The target is a bacterial protein containing a Mut7-C RNase domain, and the binder is a 68-residue, three-helix miniprotein.

Target sequence: MVMKFICDDMLGKLARWLKIMGFDTYYEIDLPDNKLLKIALAEDRIILTRDSKIPKIRNAKNFVWIFSSDPLEQLKEVVQKLKLKIEPEKFFTRCLECNGVLEKTDKEKVKDKVWPYVYKTQENFVICPECKKVYWEGTHVGRMKKRLQEITHQIV

Starting binder: QEFPDPDLSYFYGGEAVAAIAEEYGLTLEESIEYYRRKLRRLFEELGIDDEELIEEILRDYRERVEAQ

Computed backbone of the complex, before any changes:
């Protein structure tokens, strides 16, 4: 069973962490509670929330109440409570703008979608099939992956 | 007047910074300071406090730009 998440408005940084690690995570700024609950039910998403009103709403059945205000502590809470399996090979496989899984694309197709310097110096591109945003692995991505692995090892 | 400021934080890295520097005529030192601000913003968004890693990334950037 693949766990999917939806974060309340207060958990934007946690949502970024979860997306970076490859988890299907819905986050929308200023999403009303009734719509959050509707999406969570319709899409079978676990609700991550710091809002005490969410647990009290009658149809909320899959939720994690987040106590900390610190994003790394929030991530620890989720990982420990749900016993999430963190897989470094899934890091940076999801679009940062939406919920799409990134797909390889031919370099020629992105020539007019990236800066000329980037096109000249990069060979491997991925694209979000939903919003069409183009990505590549920049020079700092390797160091960031290593740091994220160190952080996530400390959580386990 | 500011140049475009796309979210370079997770994937784009120094290549995008170098492209912006070339397009807008930034000196190497100006581009390093721009990159530093973006990395600090990224680390703040993630709740990471690691200035040593930021400086490692910036050193690599400087070396790559100077090698061109």
């Amino acid at each position: 069973m693949v766990m999917k998440f939806i974060c309340d408005d207060m958990l934007g940084k946690l949502a970024r962490w979860l997306k970076i690690m490859g988890f299907d995570t819905y986050y929308e700024i200023d999403l009303p509670d009734n719509k959050l609950l509707k999406i969570a039910l319709a899409e079978d998403r676990i609700i991550l929330t710091r809002d005490s009103k969410i647990p009290k709403i009658r149809n909320a059945k899959n939720f994690v109440w987040i106590f900390s205000s610190d994003p790394l502590e929030q991530l620890k809470e989720v990982v420990q409570k749900l016993k999430l399996k963190i897989e470094p090979e899934k890091f940076f496989t999801r679009c940062l703008e939406c919920n799409g899984v990134l797909e390889k694309t031919d370099k020629e197709k992105v020539k007019d979608k990236v800066w000329p310097y980037v096109y000249k110096t990069q060979e491997n591109f991925v694209i979000c099939p939903e919003c069409k945003k183009v990505y590549w692995e920049g020079t700092h991505v390797g160091r960031m992956k290593k740091r994220l692995q160190e952080i996530t090892h400390q959580i386990v | 007047q500011e140049f475009p400021d796309p979210d370079l934080s997770y994937f784009y890295g120094g290549e995008a910074v170098a492209a912006i520097a070339e397009e807008y005529g930034l000196t190497l030192e100006e581009s390093i300071e721009y990159y530093r601000r973006k990395l600090r913003r990224l680390f703040e968004e993630l709740g990471i406090d690691d200035e040593e890693l930021i400086e490692e990334i910036l050193r690599d950037y400087r070396e790559r730009v100077e090698a061109q």

The site on the target combines a hydrophobic patch (Trp17, Ile20, Phe92, Leu96, Met144), a strand and loop running from Lys133 to Thr139, and an aromatic surface at Trp115 and Tyr117. Target Arg16, Arg143 and Arg147 add positive charge. The binder starts with its N-terminal loop along the strand, helix 1 on the aromatic surface, helix 2 on the hydrophobic patch and helix 3 facing target Arg143 and Arg147.

All structures and binding effects here are computed rather than measured. Each design makes a pair of swaps in the incumbent, the best binder so far, and is compared with it.

## Design 1: positions 10 and 19

Swapping Tyr10 to Asp and Ala19 to Val has a negative predicted effect. In the incumbent, loop residue Tyr10 covers target Ile20, Phe92 and Leu96 and hydrogen-bonds to target Arg16, while helix 1's Ala19 rests on target Trp115 and Tyr117. The variant cannot be placed reliably, but a carboxylate seems a poor match for that greasy patch.

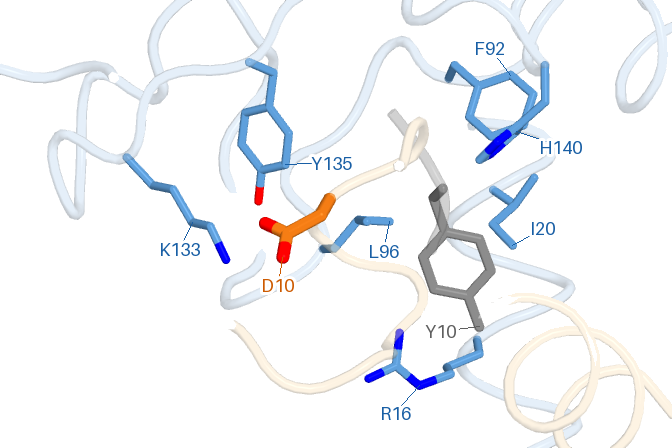
Tyr10 to Asp, overlaid on the incumbent's pose near target Arg16, Ile20, Phe92 and Leu96, with the old side chain gray, the new orange and the target blue. Only one of the repeated predictions is pictured each time, with dashes for its possible hydrogen bonds; the discussion ignores those that don't recur across predictions.

## Design 2: positions 13 and 60

For Gly13 to Ser with Asp60 to Arg, the predicted effect is strongly negative. Binder Gly13 only grazes target Thr139 and His140, whereas Asp60 in helix 3 forms a salt bridge with target Arg143. No dependable complex emerges, though repulsion between arginines is a plausible cause.

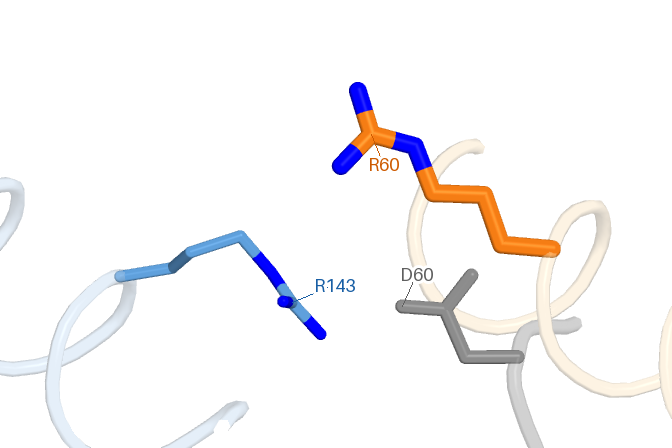
Asp60 to Arg beside target Arg143.

## Design 3: positions 23 and 68

Glu23 to Tyr and Gln68 to Arg give a negative predicted effect. Binder Glu23 lies at the fringe of target Trp115, and the terminal Gln68 leans on target Tyr117 and hydrogen-bonds to it. The variant's binding mode is uncertain, and these peripheral contacts offer no clear explanation.

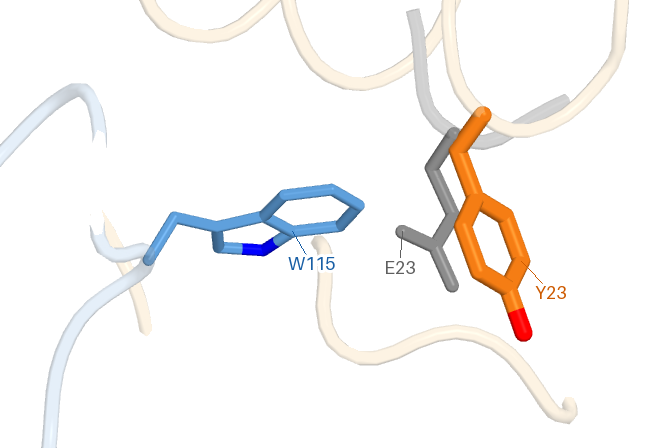
Glu23 to Tyr beside target Trp115.

## Design 4: positions 11 and 12

With Phe11 to Tyr and Tyr12 to Gln, the predicted effect is about neutral, so the incumbent stays. Binder Tyr11 gains a hydrogen bond to the backbone of target Phe92 but gives up phenylalanine's contacts with target Leu96 and Trp136. Binder Gln12 keeps tyrosine's hydrogen bond to the target Val134 backbone while leaving target Lys133 and Tyr135. Gains and losses may cancel.

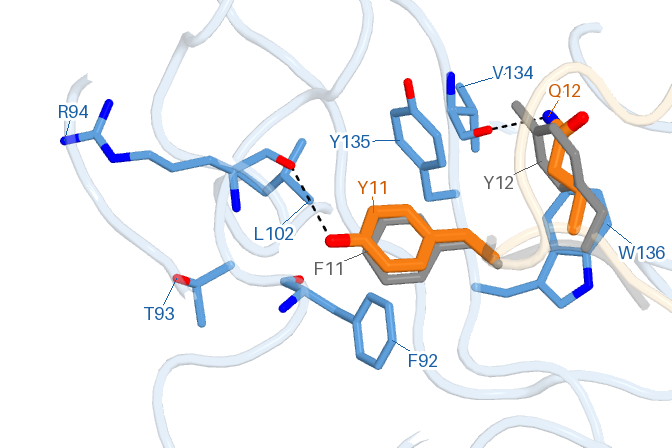
Phe11 to Tyr and Tyr12 to Gln among target Phe92, Val134, Tyr135 and Trp136.

## Design 5: positions 19 and 48

The predicted effect of Ala19 to Phe plus Ile48 to Asp is negative. Binder Ile48, in the loop after helix 2, sits against target Trp17 and Ile151, which would offer little to an aspartate stripped of water. Phenylalanine might also crowd target Trp115 and Tyr117. Without a trustworthy pose, both remain inferences.

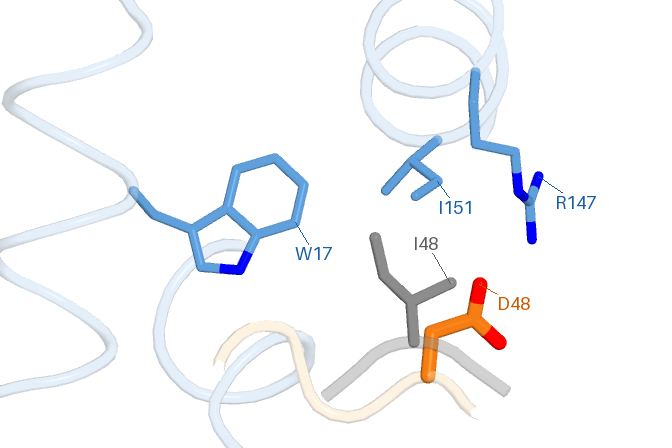
Ile48 to Asp, overlaid on the incumbent's pose near target Trp17, Arg147 and Ile151.

## Design 6: positions 12 and 60

Tyr12 to Val comes with Asp60 to Tyr, and the predicted effect is negative. The variant has no well-defined placement. Valine cannot supply the side-chain hydrogen bond to the target Val134 backbone, and tyrosine cannot form the salt bridge with target Arg143, so either loss could matter.

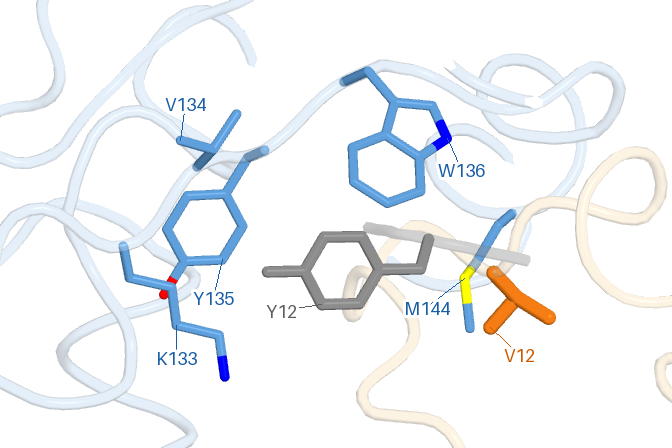
Tyr12 to Val beside target Lys133, Val134, Tyr135 and Trp136.

## Design 7: positions 15 and 46

Pairing Glu15 to Arg with Leu46 to Ile has a negative predicted effect. In helix 1, Glu15 hydrogen-bonds to target Gln122 and the backbone of target Thr139; in helix 2, Leu46 nestles against target Trp17 and Ile20. The new geometry is unresolved, but arginine replaces an acceptor with a long donor, and isoleucine's branch near the backbone may fit less well.

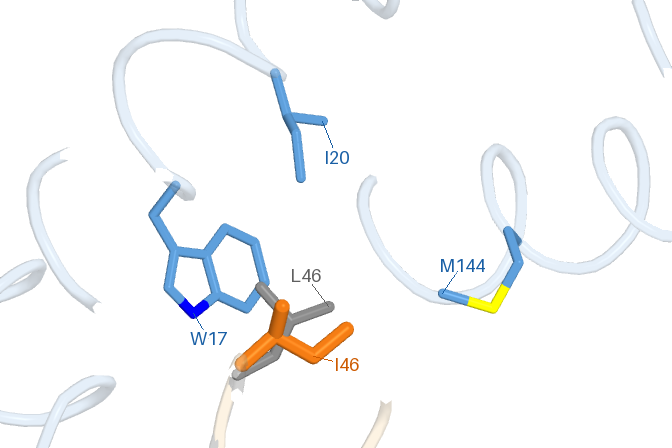
Leu46 to Ile, overlaid on the incumbent's pose near target Trp17, Ile20 and Met144.

## Design 8: positions 44 and 46

For Glu44 to Tyr and Leu46 to Arg, the predicted effect is negative. Binder Glu44 reaches target Lys13 through its backbone, which tyrosine could also do. Arginine at 46 looks the likelier problem, putting charge where leucine meets target Trp17 and Ile20, although there is no reliable structure to check.

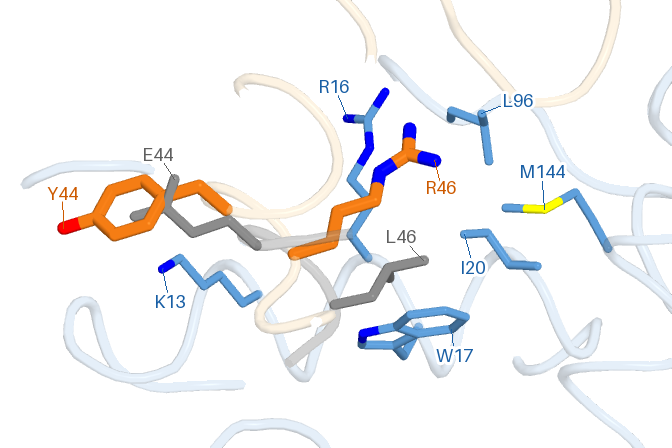
Leu46 to Arg and Glu44 to Tyr near target Lys13, Arg16, Trp17 and Ile20.

## Design 9: positions 10 and 12

Tyr10 to Ile and Tyr12 to Gln have a positive predicted effect, making this the incumbent. Binder Ile10 gives up tyrosine's hydrogen bond to target Arg16, settles against target Phe92 and Met144, and bonds through its backbone to target His140. Binder Gln12 preserves the hydrogen bonds to target Val134 and Trp136. A compact hydrophobe may suit this patch better, but glutamine had a different partner swap in design 4, so the credit cannot be separated.

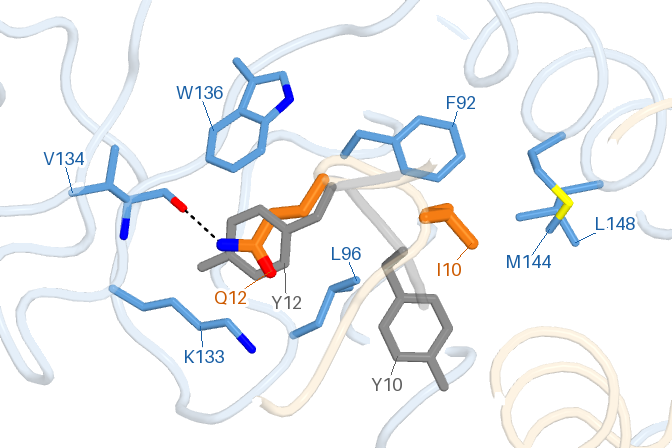
Tyr10 to Ile and Tyr12 to Gln among target Phe92, Val134, Trp136 and Met144.

## Design 10: positions 12 and 38

Swapping Gln12 to Tyr and Lys38 to Tyr gives a negative predicted effect. Binder Tyr12 regains contact with target Lys133 and Tyr135, but its backbone no longer bonds to target Trp136. In helix 2, Tyr38 merely brushes target His140, where lysine had no steady contact. The lost hydrogen bond may outweigh the extra aromatic surface.

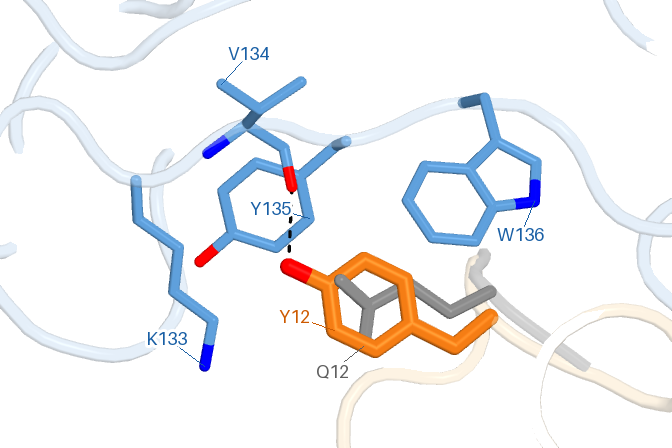
Gln12 to Tyr beside target Lys133, Val134, Tyr135 and Trp136.

## Design 11: positions 15 and 19

With Glu15 to Tyr and Ala19 to Phe, the predicted effect is strongly negative. The incumbent's Glu15 touches target Tyr117 and hydrogen-bonds to target Gln122, while its Ala19 lies on target Trp115. No convincing pose is found; perhaps the added rings keep helix 1 from seating.

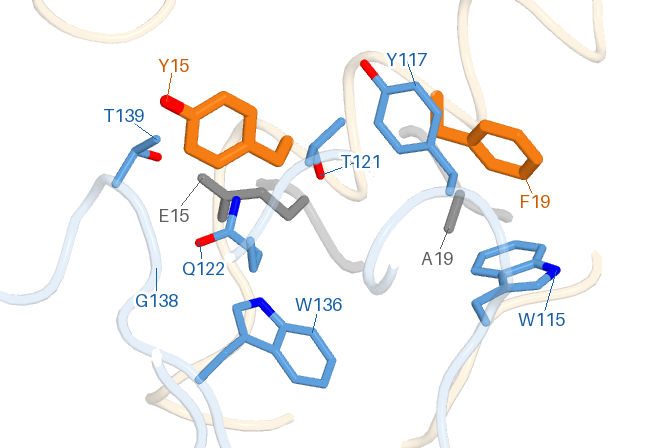
Glu15 to Tyr and Ala19 to Phe near target Trp115, Tyr117 and Gln122.

## Design 12: positions 11 and 44

The predicted effect of Phe11 to Leu with Glu44 to Ala is positive, and both swaps carry forward. Binder Leu11 stays on target Phe92 and Tyr135, trades target Leu96 for Val141, and pairs its backbone with that of target Trp136. Binder Glu15 also gains a hydrogen bond to that tryptophan, while Ala44 retains the backbone bond to target Lys13. The smaller leucine may let the loop lie better along the target, though alanine could contribute too.

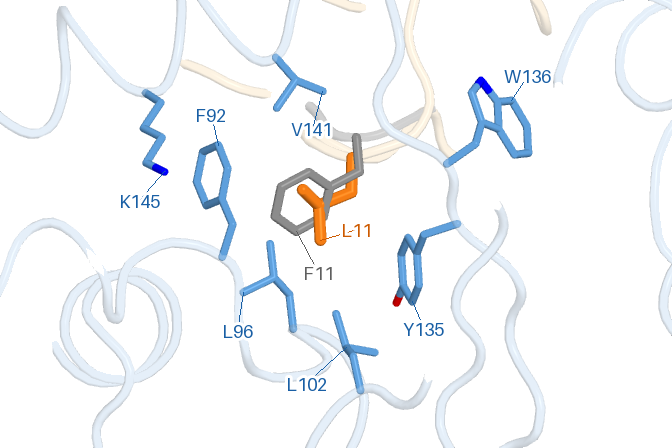
Phe11 to Leu among target Phe92, Tyr135, Trp136 and Val141.

## Design 13: positions 11 and 22

Leu11 to Met and Glu22 to Ile are roughly neutral in predicted effect, and neither is kept. Binder Met11 holds the backbone pairing with target Trp136 and reaches target Leu96 and Leu102 in place of Val141. In helix 1, Ile22 rests on target Tyr117, which glutamate only skimmed. The added hydrophobic contact brings no evident benefit.

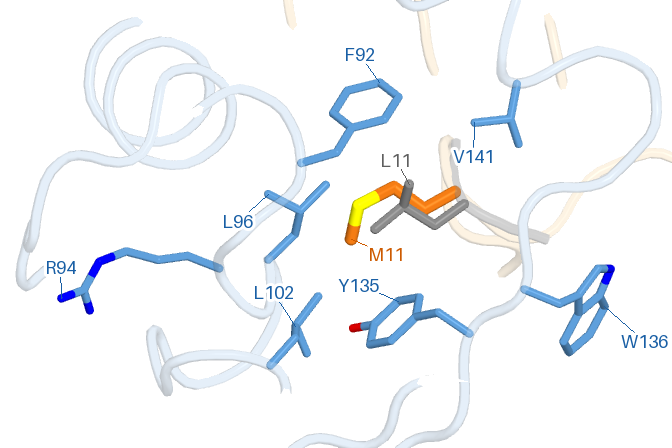
Leu11 to Met among target Phe92, Leu96, Leu102 and Tyr135.

## Design 14: positions 10 and 11

Combining Ile10 to Pro with Leu11 to Phe has a negative predicted effect. Proline still touches target Phe92 and Met144, but it lacks an amide hydrogen, and the backbone bond to target His140 disappears. Binder Phe11 shifts its backbone pairing from target Trp136 to Gly138, and binder Glu15 loses its bond to that tryptophan. This suggests that the loop's backbone arrangement matters alongside its packing.

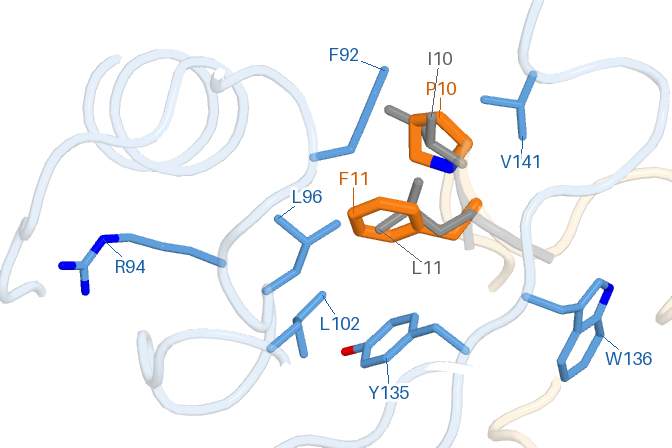
Leu11 to Phe and Ile10 to Pro near target Phe92, Leu102, Tyr135 and Trp136.

## Design 15: positions 10 and 12

For Ile10 to Tyr and Gln12 to Tyr, the predicted effect is strongly negative. Binder Tyr10 leaves target Met144 for Ile20 and Leu96, and binder Tyr12 spreads along the target strand. Binder positions 11, 12 and 15 all lose their hydrogen bonds to target Trp136. The rings appear to gain surface at the cost of the loop's alignment.

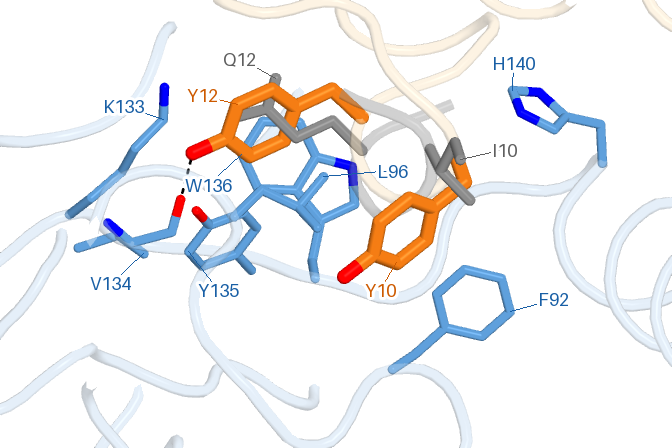
Ile10 to Tyr and Gln12 to Tyr among target Phe92, Leu96, Tyr135 and Trp136.

## Design 16: positions 16 and 43

Ala16 to Leu and Phe43 to Trp give a positive predicted effect and a new incumbent. In helix 1, Leu16 keeps alanine's contact with target Trp115 and exchanges target Trp136 for Val118. In helix 2, Trp43 stays on target Met144 and extends to Leu148. Both plausibly fill spare hydrophobic space. The binder's loop adjusts too, with the Gln12 backbone now bonding to target His140 instead of Trp136.

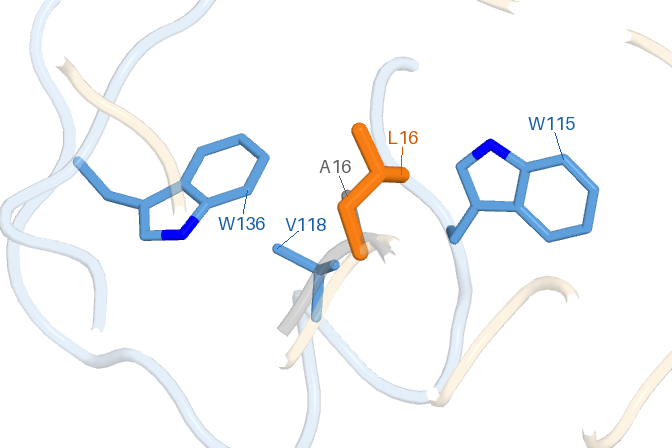
Ala16 to Leu beside target Trp115, Val118 and Trp136.

## Design 17: positions 6 and 45

With Pro6 to Val and Glu45 to Arg, the predicted effect is positive, and both are retained. Binder Glu45, in helix 2, forms a salt bridge with target Arg16; its replacement bridges to target Glu97 while staying against that arginine despite the like charge. The new pairing may outweigh the repulsion. Neither residue at binder position 6 makes steady contact, though removing proline could change the loop's flexibility.

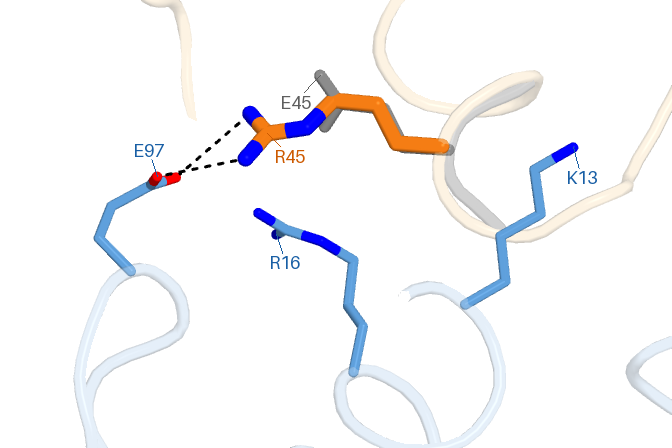
Glu45 to Arg near target Lys13, Arg16 and Glu97.

## Design 18: positions 4 and 60

Swapping Pro4 to Lys and Asp60 to Phe has a negative predicted effect. Binder Pro4 lies on target Trp115, whereas lysine finds no lasting partner. Binder Phe60 hardly reaches target Arg143, so the salt bridge goes, and binder Ile57 loses contact with the same arginine. This fits the earlier hints that position 60 benefits from an acid.

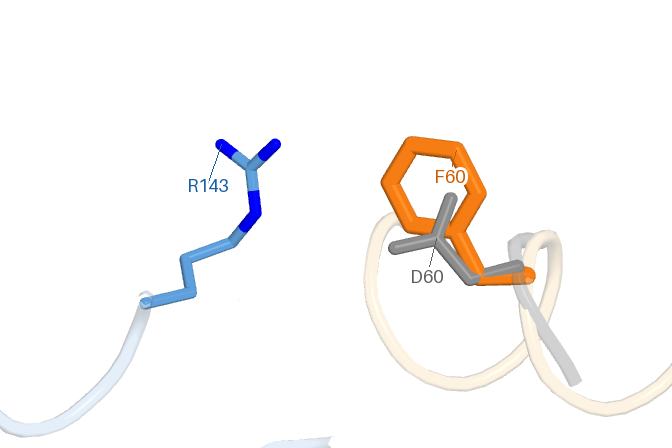
Asp60 to Phe beside target Arg143.

## Design 19: positions 9 and 15

The predicted effect of Ser9 to Asn with Glu15 to Val is strongly negative. Valine remains among target Tyr117, Gln122 and Trp136 but cannot reproduce glutamate's hydrogen bonds to target Trp136 and Thr139. Binder Asn9 still touches target Tyr135, yet binder positions 9, 10 and 12 all lose their backbone bonds to target His140. Packing alone seems unable to replace this polar network.

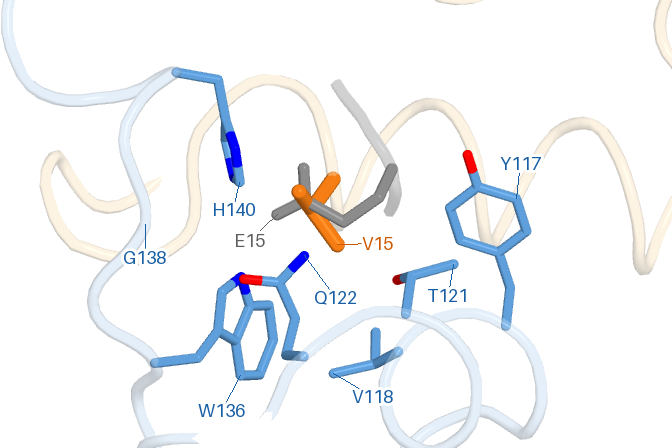
Glu15 to Val among target Tyr117, Val118, Gln122, Trp136 and His140.

## The final binder

The best overall is design 17, with a strongly positive predicted effect relative to the start and a confidently modelled interface. It carries Pro6 to Val, Tyr10 to Ile, Phe11 to Leu, Tyr12 to Gln, Ala16 to Leu, Phe43 to Trp, Glu44 to Ala and Glu45 to Arg.

Final binder: QEFPDVDLSILQGGELVAAIAEEYGLTLEESIEYYRRKLRRLWARLGIDDEELIEEILRDYRERVEAQ

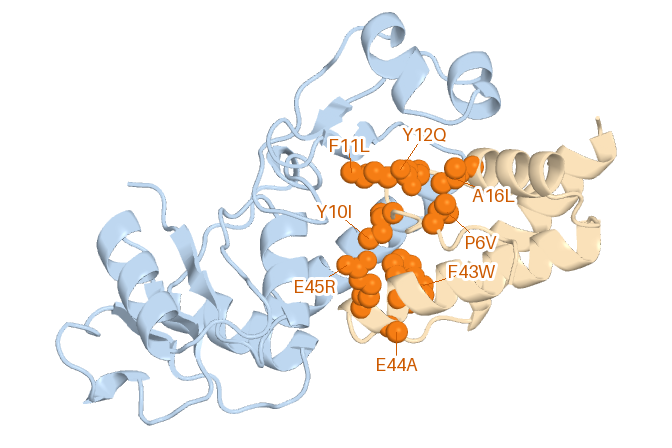
The final complex, with the target pale blue, the binder pale orange and side chains that differ from the start as orange spheres.

## What this target wants

Because the swaps come in pairs, preferences at single positions are inferences. The predictions favor a binder loop that hydrogen-bonds to target Val134, Trp136 and His140, using moderately sized side chains: isoleucine at 10, leucine or methionine at 11, and glutamine at 12. Extra hydrophobic bulk appears welcome at binder positions 16 and 43, where it reaches target Val118 and Leu148 respectively. Binder Leu46 and Ile48 are best kept against target Trp17.

Among the binder's charged residues, the predictions favor Glu15 for hydrogen bonds to target Trp136 and Thr139, Asp60 opposite target Arg143, and, more tentatively, Arg45 within reach of target Glu97.

They argue against replacing binder Glu15 or Asp60, enlarging Ala19, putting charge at 10, 46 or 48, placing proline at 10, or restoring aromatic rings at 10 through 12. In these models, added contact tends to pay only when the loop's backbone stays well anchored to the target.